Designing a nanobody against CutA

The target is the periplasmic divalent cation tolerance protein CutA from Colwellia.

Target sequence: MTSLYYIALTTCPNIEVATSIAQGAVKQQLTACVNIIPNIHSVYQWQGEIETDNELLLVMKTEQQTLKTLELFIMQQHPYETPEFICMNIESGAQAYLDWITNSLKK

Starting nanobody, numbered sequentially along the chain: QVQLQESGGGLVQAGGSLRLSCAVSGITVSRVGMYWYRQAPGKQRELVAIIFKSLSAWYADSAKGRFTISRDNTKNTVYLQMDNLKPEDTAVYYCNAHRTPRQYWGQGTQVTVSS

A model of the two together, with the target as the first chain:
Amino acid sequence: MTSLYYIALTTCPNIEVATSIAQGAVKQQLTACVNIIPNIHSVYQWQGEIETDNELLLVMKTEQQTLKTLELFIMQQHPYETPEFICMNIESGAQAYLDWITNSLKK
Amino acid sequence: QVQLQESGGGLVQAGGSLRLSCAVSGITVSRVGMYWYRQAPGKQRELVAIIFKSLSAWYADSAKGRFTISRDNTKNTVYLQMDNLKPEDTAVYYCNAHRTPRQYWGQGTQVTVSS
Repeated sequence: MTSLYYIALTTCPNIEVATSIAQGAVKQQLTACVNIIPNIHSVYQWQGEIETDNELLLVMKTEQQTLKTLELFIMQQHPYETPEFICMNIESGAQAYLDWITNSLKK
Repeated sequence: QVQLQESGGGLVQAGGSLRLSCAVSGITVSRVGMYWYRQAPGKQRELVAIIFKSLSAWYADSAKGRFTISRDNTKNTVYLQMDNLKPEDTAVYYCNAHRTPRQYWGQGTQVTVSS
């Protein structure tokens, strides 16, 4: 049975947190690869006001069956009280790369 | 409302020790990461230590082996134990936390290390 592939997203307040989470997730084989995209601007409403913060975006490549464990890792390690964890299905990709994702993850 | 209050700073001789405290209200310290930053005169604010929800810690190279961050969930308080202090550790020390993604800062506590 072929597993389904996913991108999971979270945001971090600084490079130290982003690196710690990325390395931890890879070491625990919860994601094959994390892209860390610096200097994103997060715009949101707080107490009736529009605020902007600088953050980093983590793009994590993984599989459907690993998503729940990855989510639990993020919720435990991430410094925010309510961290972002949202997922998107990878509809298609180069098969060798998708195979590499599978081979990088814990069964 | 979230409040962070640092204490424990002061004047100390090189080689000495201080323990900083950050009393927190409005956020449960076990549910967030907690940070210590410092800012020396004329320098940018720099991250010194992180304590994660799991109680694991990260330290800047300048702090490794000398500083220890810790957390007391009963008192909702975070500590920075600073040993073998050097004149270059002279700075205002701030504790910091994030809710999502809003940041909260204390007012800071001055640490002065004389040679």

All structures and outcomes here are computed predictions, and none has been measured in an experiment.

Can you tell me whether S54E with S56L improves or worsens binding? Neither; the prediction is about neutral. In the nanobody's CDR2 loop, S54 only grazes target Q76 and Q77, whereas the longer glutamate lies against Q76 and hydrogen-bonds to it. Position 56 loses its faint contact with target Q77. An extra hydrogen bond need not bring a gain, and the starting sequence remains our working design.

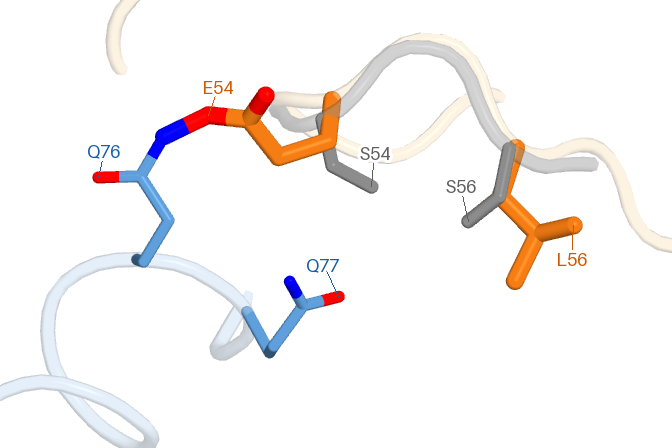
S54E and S56L near target Q76 and Q77, with old side chains gray, new ones orange and target residues blue. These views use one predicted model apiece and draw its polar contacts as dashes; the text follows the consensus of the predictions, so the two can differ.

If we introduce Y35R, should we expect the binder to improve? No, expect a steep decline. This CDR1 tyrosine rests on target V17 and P79, and with arginine there is no reliable bound model. A flexible, charged side chain is probably a poor substitute for a ring on that nonpolar patch.

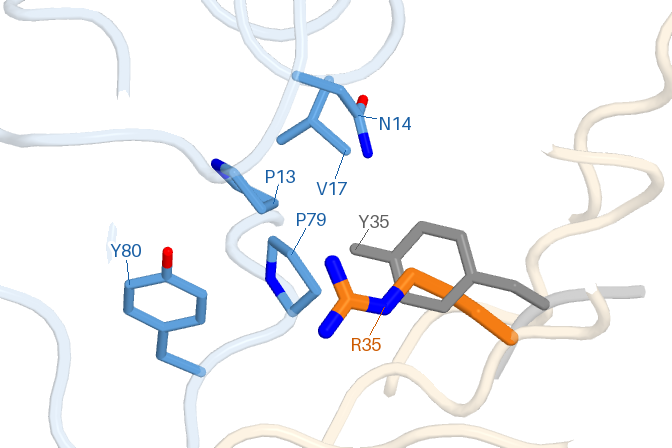
Y35R beside target P13, V17, P79 and Y80.

Does G33S with R102L cost us anything? Yes, much of the predicted binding is lost. G33 in CDR1 makes a backbone hydrogen bond with target P79, while R102 in CDR3 leans on target W46 and forms a salt bridge with E51. Serine may crowd the backbone contact, and leucine cannot pair with a charge, but the variant's placement is too uncertain to show which matters.

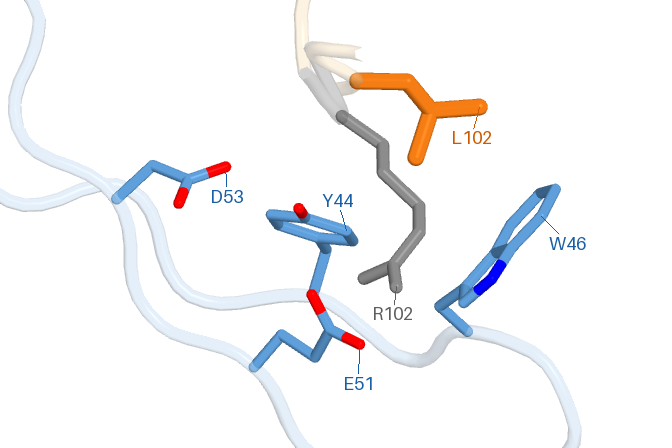
R102L, overlaid on the earlier pose, near target W46 and E51.

Is the effect of T100R with P101Y on affinity positive, negative, or null? Negative, as modelled. In CDR3, T100 hydrogen-bonds to the backbone of target T82, while arginine only brushes Y80 and T82. Binder P101 sits against target Y44, E55 and Y80; tyrosine meets Y44 and W46. Binder K53 also slips off target P79. The new ring apparently fails to repay these losses.

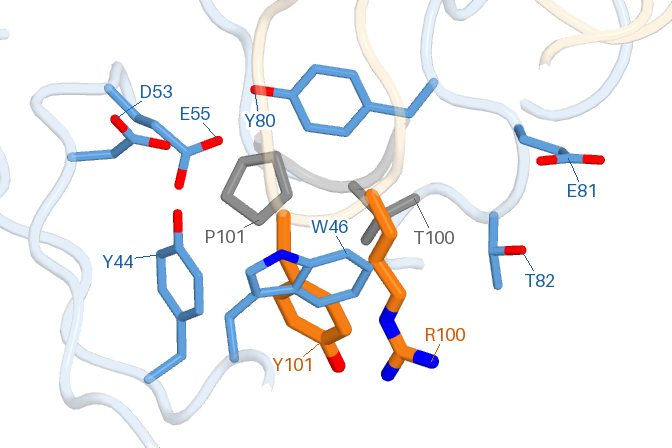
T100R and P101Y among target Y44, W46, E55, Y80 and T82.

Does Y35Q with H98K render the binder less effective? Yes, it is predicted to be far less effective, with no dependable placement. The mutations remove one ring from target V17 and P79 and another, in CDR3, from target P13 and Y80. Flexible polar chains may cover these surfaces poorly, though this round cannot apportion the blame.

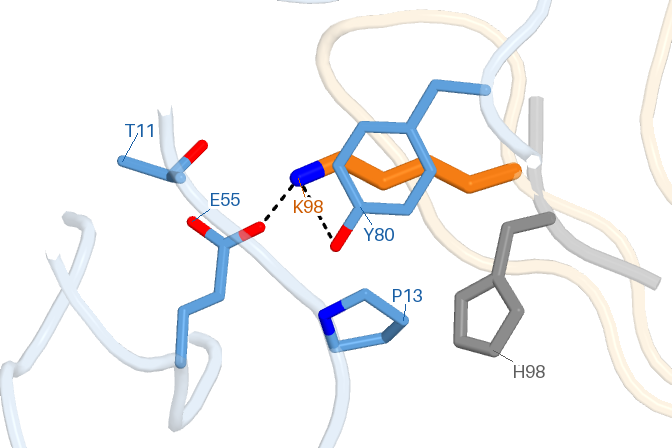
H98K near target T11, P13, E55 and Y80.

Do L55G and H98F together improve or worsen binding? They worsen it greatly in the prediction, leaving the bound arrangement unclear. L55 in CDR2 has no lasting target contact, but glycine could loosen its loop. Phenylalanine offers target P13 and Y80 a larger ring without histidine's polar nitrogens. Either change could be responsible.

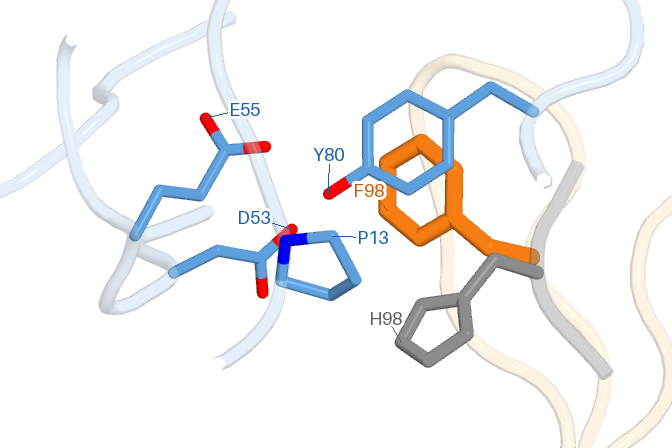
H98F near target P13, D53, E55 and Y80.

Should we expect an improvement from F52S, R99H and P101M? No, expect a large decline. F52 in CDR2 lightly touches target S20 and Q77. In CDR3, R99 forms a salt bridge with target E81, and P101 lies against target Y44, E55 and Y80. Giving up a ring, a dependable charge and proline's rigidity at once may be why no convincing complex emerges.

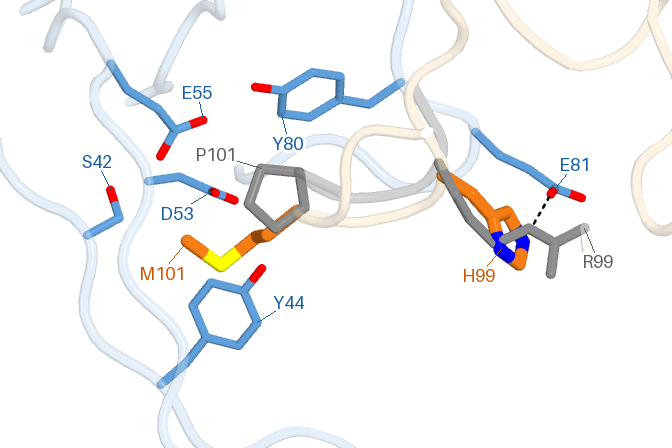
R99H and P101M among target Y44, E55, Y80 and E81.

Does S54D with T100R cost us any binding? No, it brings a large predicted gain, and both mutations enter the working design. Where serine only skimmed the target, D54 settles against Q76 and Q77 and makes a backbone-to-backbone hydrogen bond with Q76. R100 trades threonine's bond to target T82 for packing against Y44, E55 and Y80 and a salt bridge with E55. Binder F52 now meets target V17, and binder P101 shifts from target E55 to W46 and E51, although binder Y35 and R99 lose their holds on target P79 and E81, respectively.

Arginine's long, positively charged side chain suits an aromatic, acidic patch. It made little contact alongside P101Y, so its value may depend on the neighboring proline or on D54.

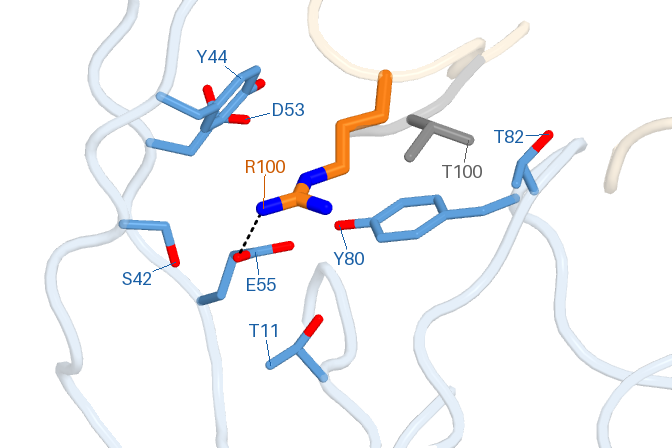
T100R among target Y44, D53, E55, Y80 and T82.

Is the effect of H98E positive, negative, or null? Positive for predicted affinity, so we carry it forward. Histidine rests against target P13 and Y80, whereas glutamate only grazes these and P79. The gain belongs to this single mutation, but the contacts do not explain it.

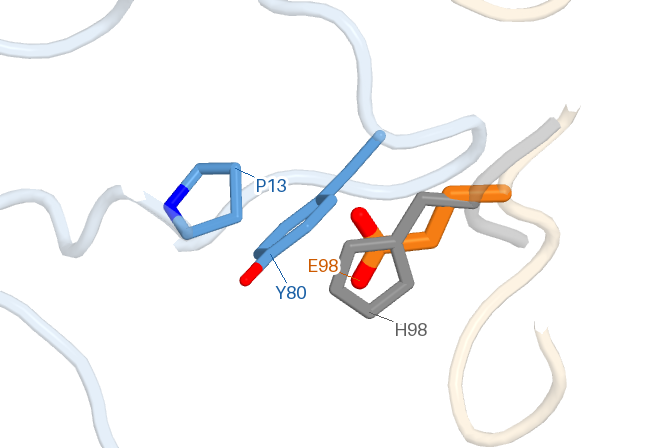
H98E beside target P13 and Y80.

Do V32L, D54G and P101R make the binder less effective? Yes, much less in the model, which cannot place it reliably. V32 in CDR1 only skims target P79 and E81. Glycine removes the side chain beside target Q76 and Q77, and arginine replaces a compact proline against target Y44, W46 and E51. Those two mutations might each loosen a contact loop.

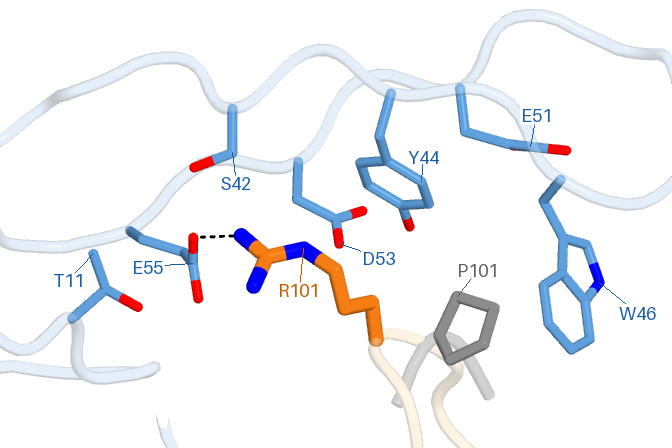
P101R among target Y44, W46, E51, D53 and E55.

Can you tell whether R31K, V32K and F52W help or hurt? They hurt predicted binding badly, and no clear complex results. The two CDR1 residues have only marginal contacts around target E81, but F52 now nestles against target V17, S20, Q77 and P79. Tryptophan may be too bulky there, though the lysines could also contribute.

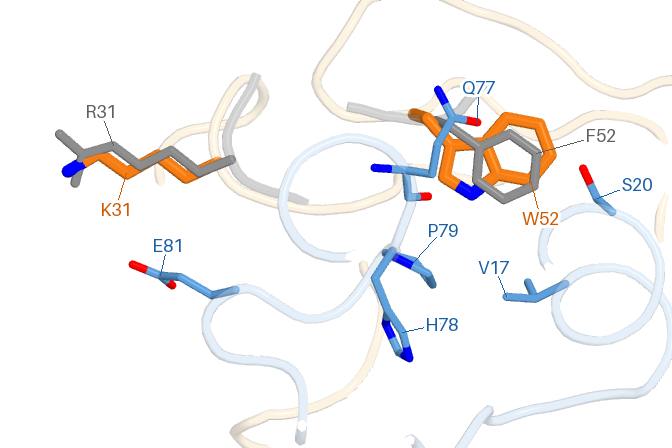
F52W and R31K near target V17, S20, Q77, P79 and E81.

If we introduce D54N, R99Q and R102L, should the binder improve? Yes, improvement is expected, and all three join the working design. Binder N54 keeps aspartate's contacts with target Q76 and Q77, suggesting that they need no charge. R99 was scarcely touching target E81; glutamine hydrogen-bonds to the backbone of target P79 and E81 and lies against Y80. L102 exchanges a salt bridge with target E51 for nonpolar contact with W46.

Meanwhile, binder R100 gains packing and a backbone hydrogen bond at target P13, losing contact with Y44 and a salt bridge it had formed with D53. No single mutation can claim the gain, but leucine's acceptance here casts suspicion on its earlier partner, G33S.

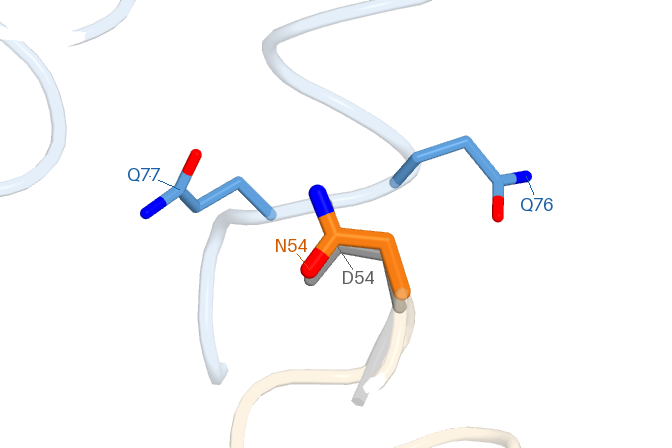
D54N beside target Q76 and Q77.

Do R31P, Y35S and L102G cost us anything? Yes, predicted binding falls sharply, and the placement becomes doubtful. R31 now forms a salt bridge with target E81, which proline cannot make. Glycine has no side chain to cover target W46, and serine removes a ring that by now only brushes target P13, N14, V17 and P79. Any of these losses could matter.

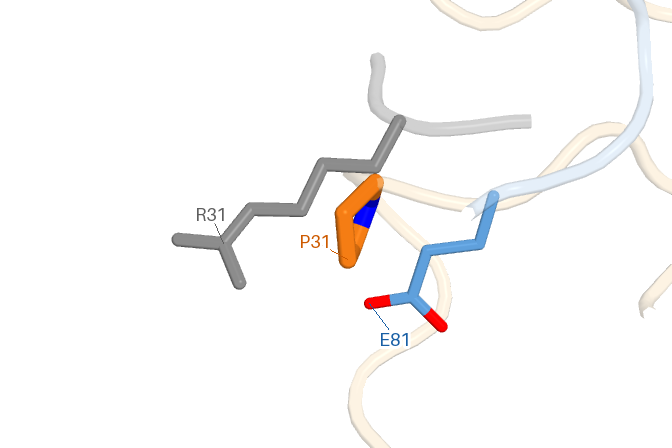
R31P beside target E81.

Is the combined effect of I50G, N54V and P101R positive, negative, or null? Strongly negative, as computed, with no trustworthy bound structure. I50 in CDR2 only grazes target E16 and V17, but may support its loop. Branched valine might disturb the backbone bond to target Q76, and proline is again taken from target Y44, W46 and E51. P101R is a recurring suspect, though untested alone.

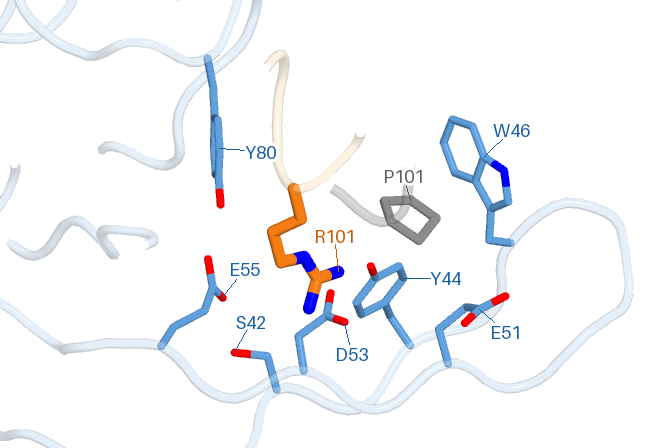
P101R, overlaid on the earlier pose, near target Y44, W46 and E51.

Does F52S with R100V render the binder less effective? Yes, far less by prediction, leaving its position unresolved. Serine is unlikely to cover target V17, S20 and Q77 as phenylalanine does. Valine lacks the reach and polar tip with which R100 hydrogen-bonds to the backbone of target P13 and N54. Both sites plausibly suffer from smaller side chains.

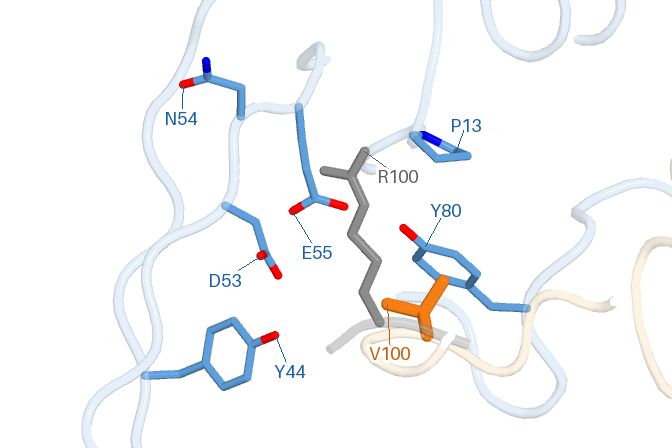
R100V, overlaid on the earlier pose, near target P13, D53, N54 and Y80.

Do F52H, Q99Y and R100W improve or worsen binding? They are predicted to worsen it greatly, with no credible docked arrangement. Histidine brings polarity beside target V17. Bulky rings replace Q99, which bonds to the target backbone at P79 and E81, and R100, which does so at P13 and N54. The rings probably cannot reproduce that geometry.

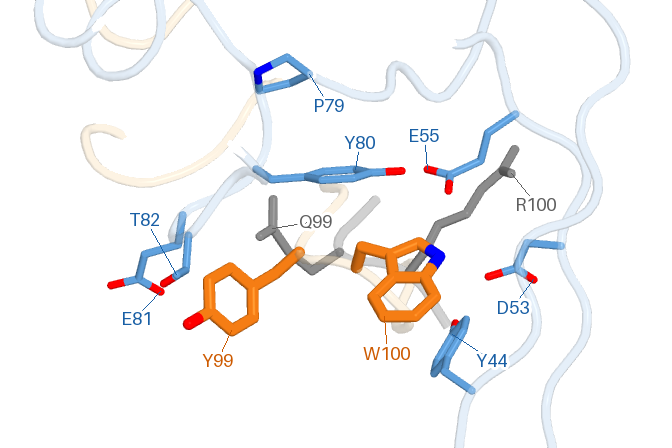
Q99Y and R100W, overlaid on the earlier pose, near target D53, P79, Y80 and E81.

Should we expect G33L, R100Y and P101L to improve the binder? No, expect a severe decline. Leucine adds bulk where G33 approaches target P79, tyrosine removes arginine's charged, hydrogen-bonding tip, and the other leucine replaces the rigid proline against target Y44, W46 and E51. Crowding and altered loop shape are plausible causes, but the model is too uncertain to confirm them.

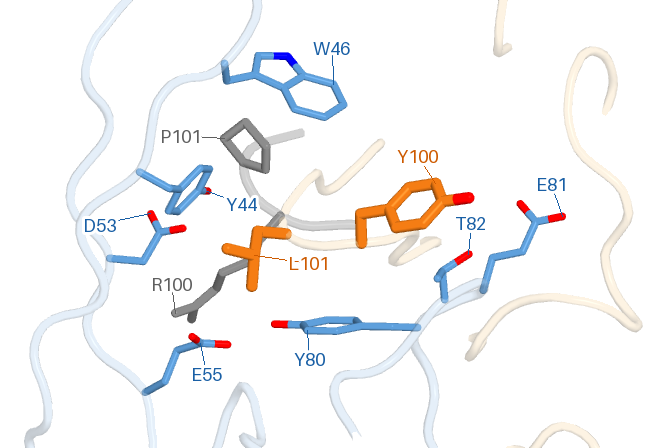
R100Y and P101L, overlaid on the earlier pose, near target Y44, W46, D53 and Y80.

The best design overall carries S54N, H98E, R99Q, T100R and R102L. It is predicted to bind far better than the start, through a confidently modelled interface.

Final sequence: QVQLQESGGGLVQAGGSLRLSCAVSGITVSRVGMYWYRQAPGKQRELVAIIFKNLSAWYADSAKGRFTISRDNTKNTVYLQMDNLKPEDTAVYYCNAEQRPLQYWGQGTQVTVSS

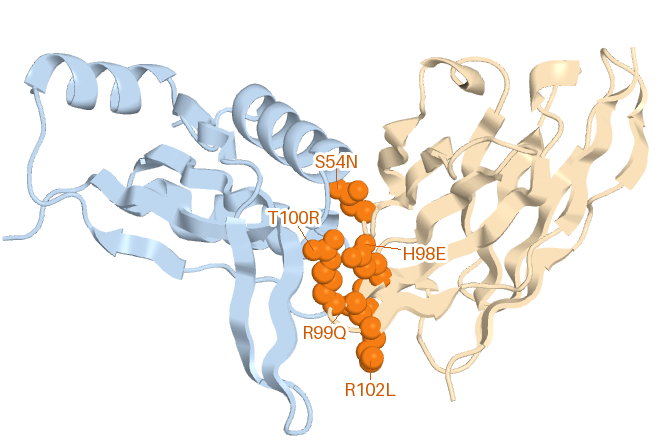
The final complex, with the target pale blue, the binder pale orange and side chains that differ from the start as orange spheres.

What, then, does CutA want from a binder? In CDR3, the predictions favor glutamine at 99 and arginine at 100 to hydrogen-bond with the target backbone, followed by proline at 101 against target Y44 and W46 and leucine at 102 against W46. They prefer glutamate to histidine at 98, for unclear reasons.

In CDR2, they favor phenylalanine at 52 against target V17, S20 and Q77, and aspartate or asparagine at 54 beside target Q76. Binder K53 bonds to the backbone of target M75, H78 and Y80, and binder L47 and W58 rest on target E16, though none of these three was varied. In CDR1, the favored design keeps arginine at 31 for target E81, glycine at 33 for a close approach to target P79, and tyrosine at 35.

The predictions argue most directly against arginine at 35. More tentatively, because the mutations came in groups, they discourage enlarging binder G33, replacing F52 or P101, and exchanging R100 for an aromatic or short nonpolar side chain.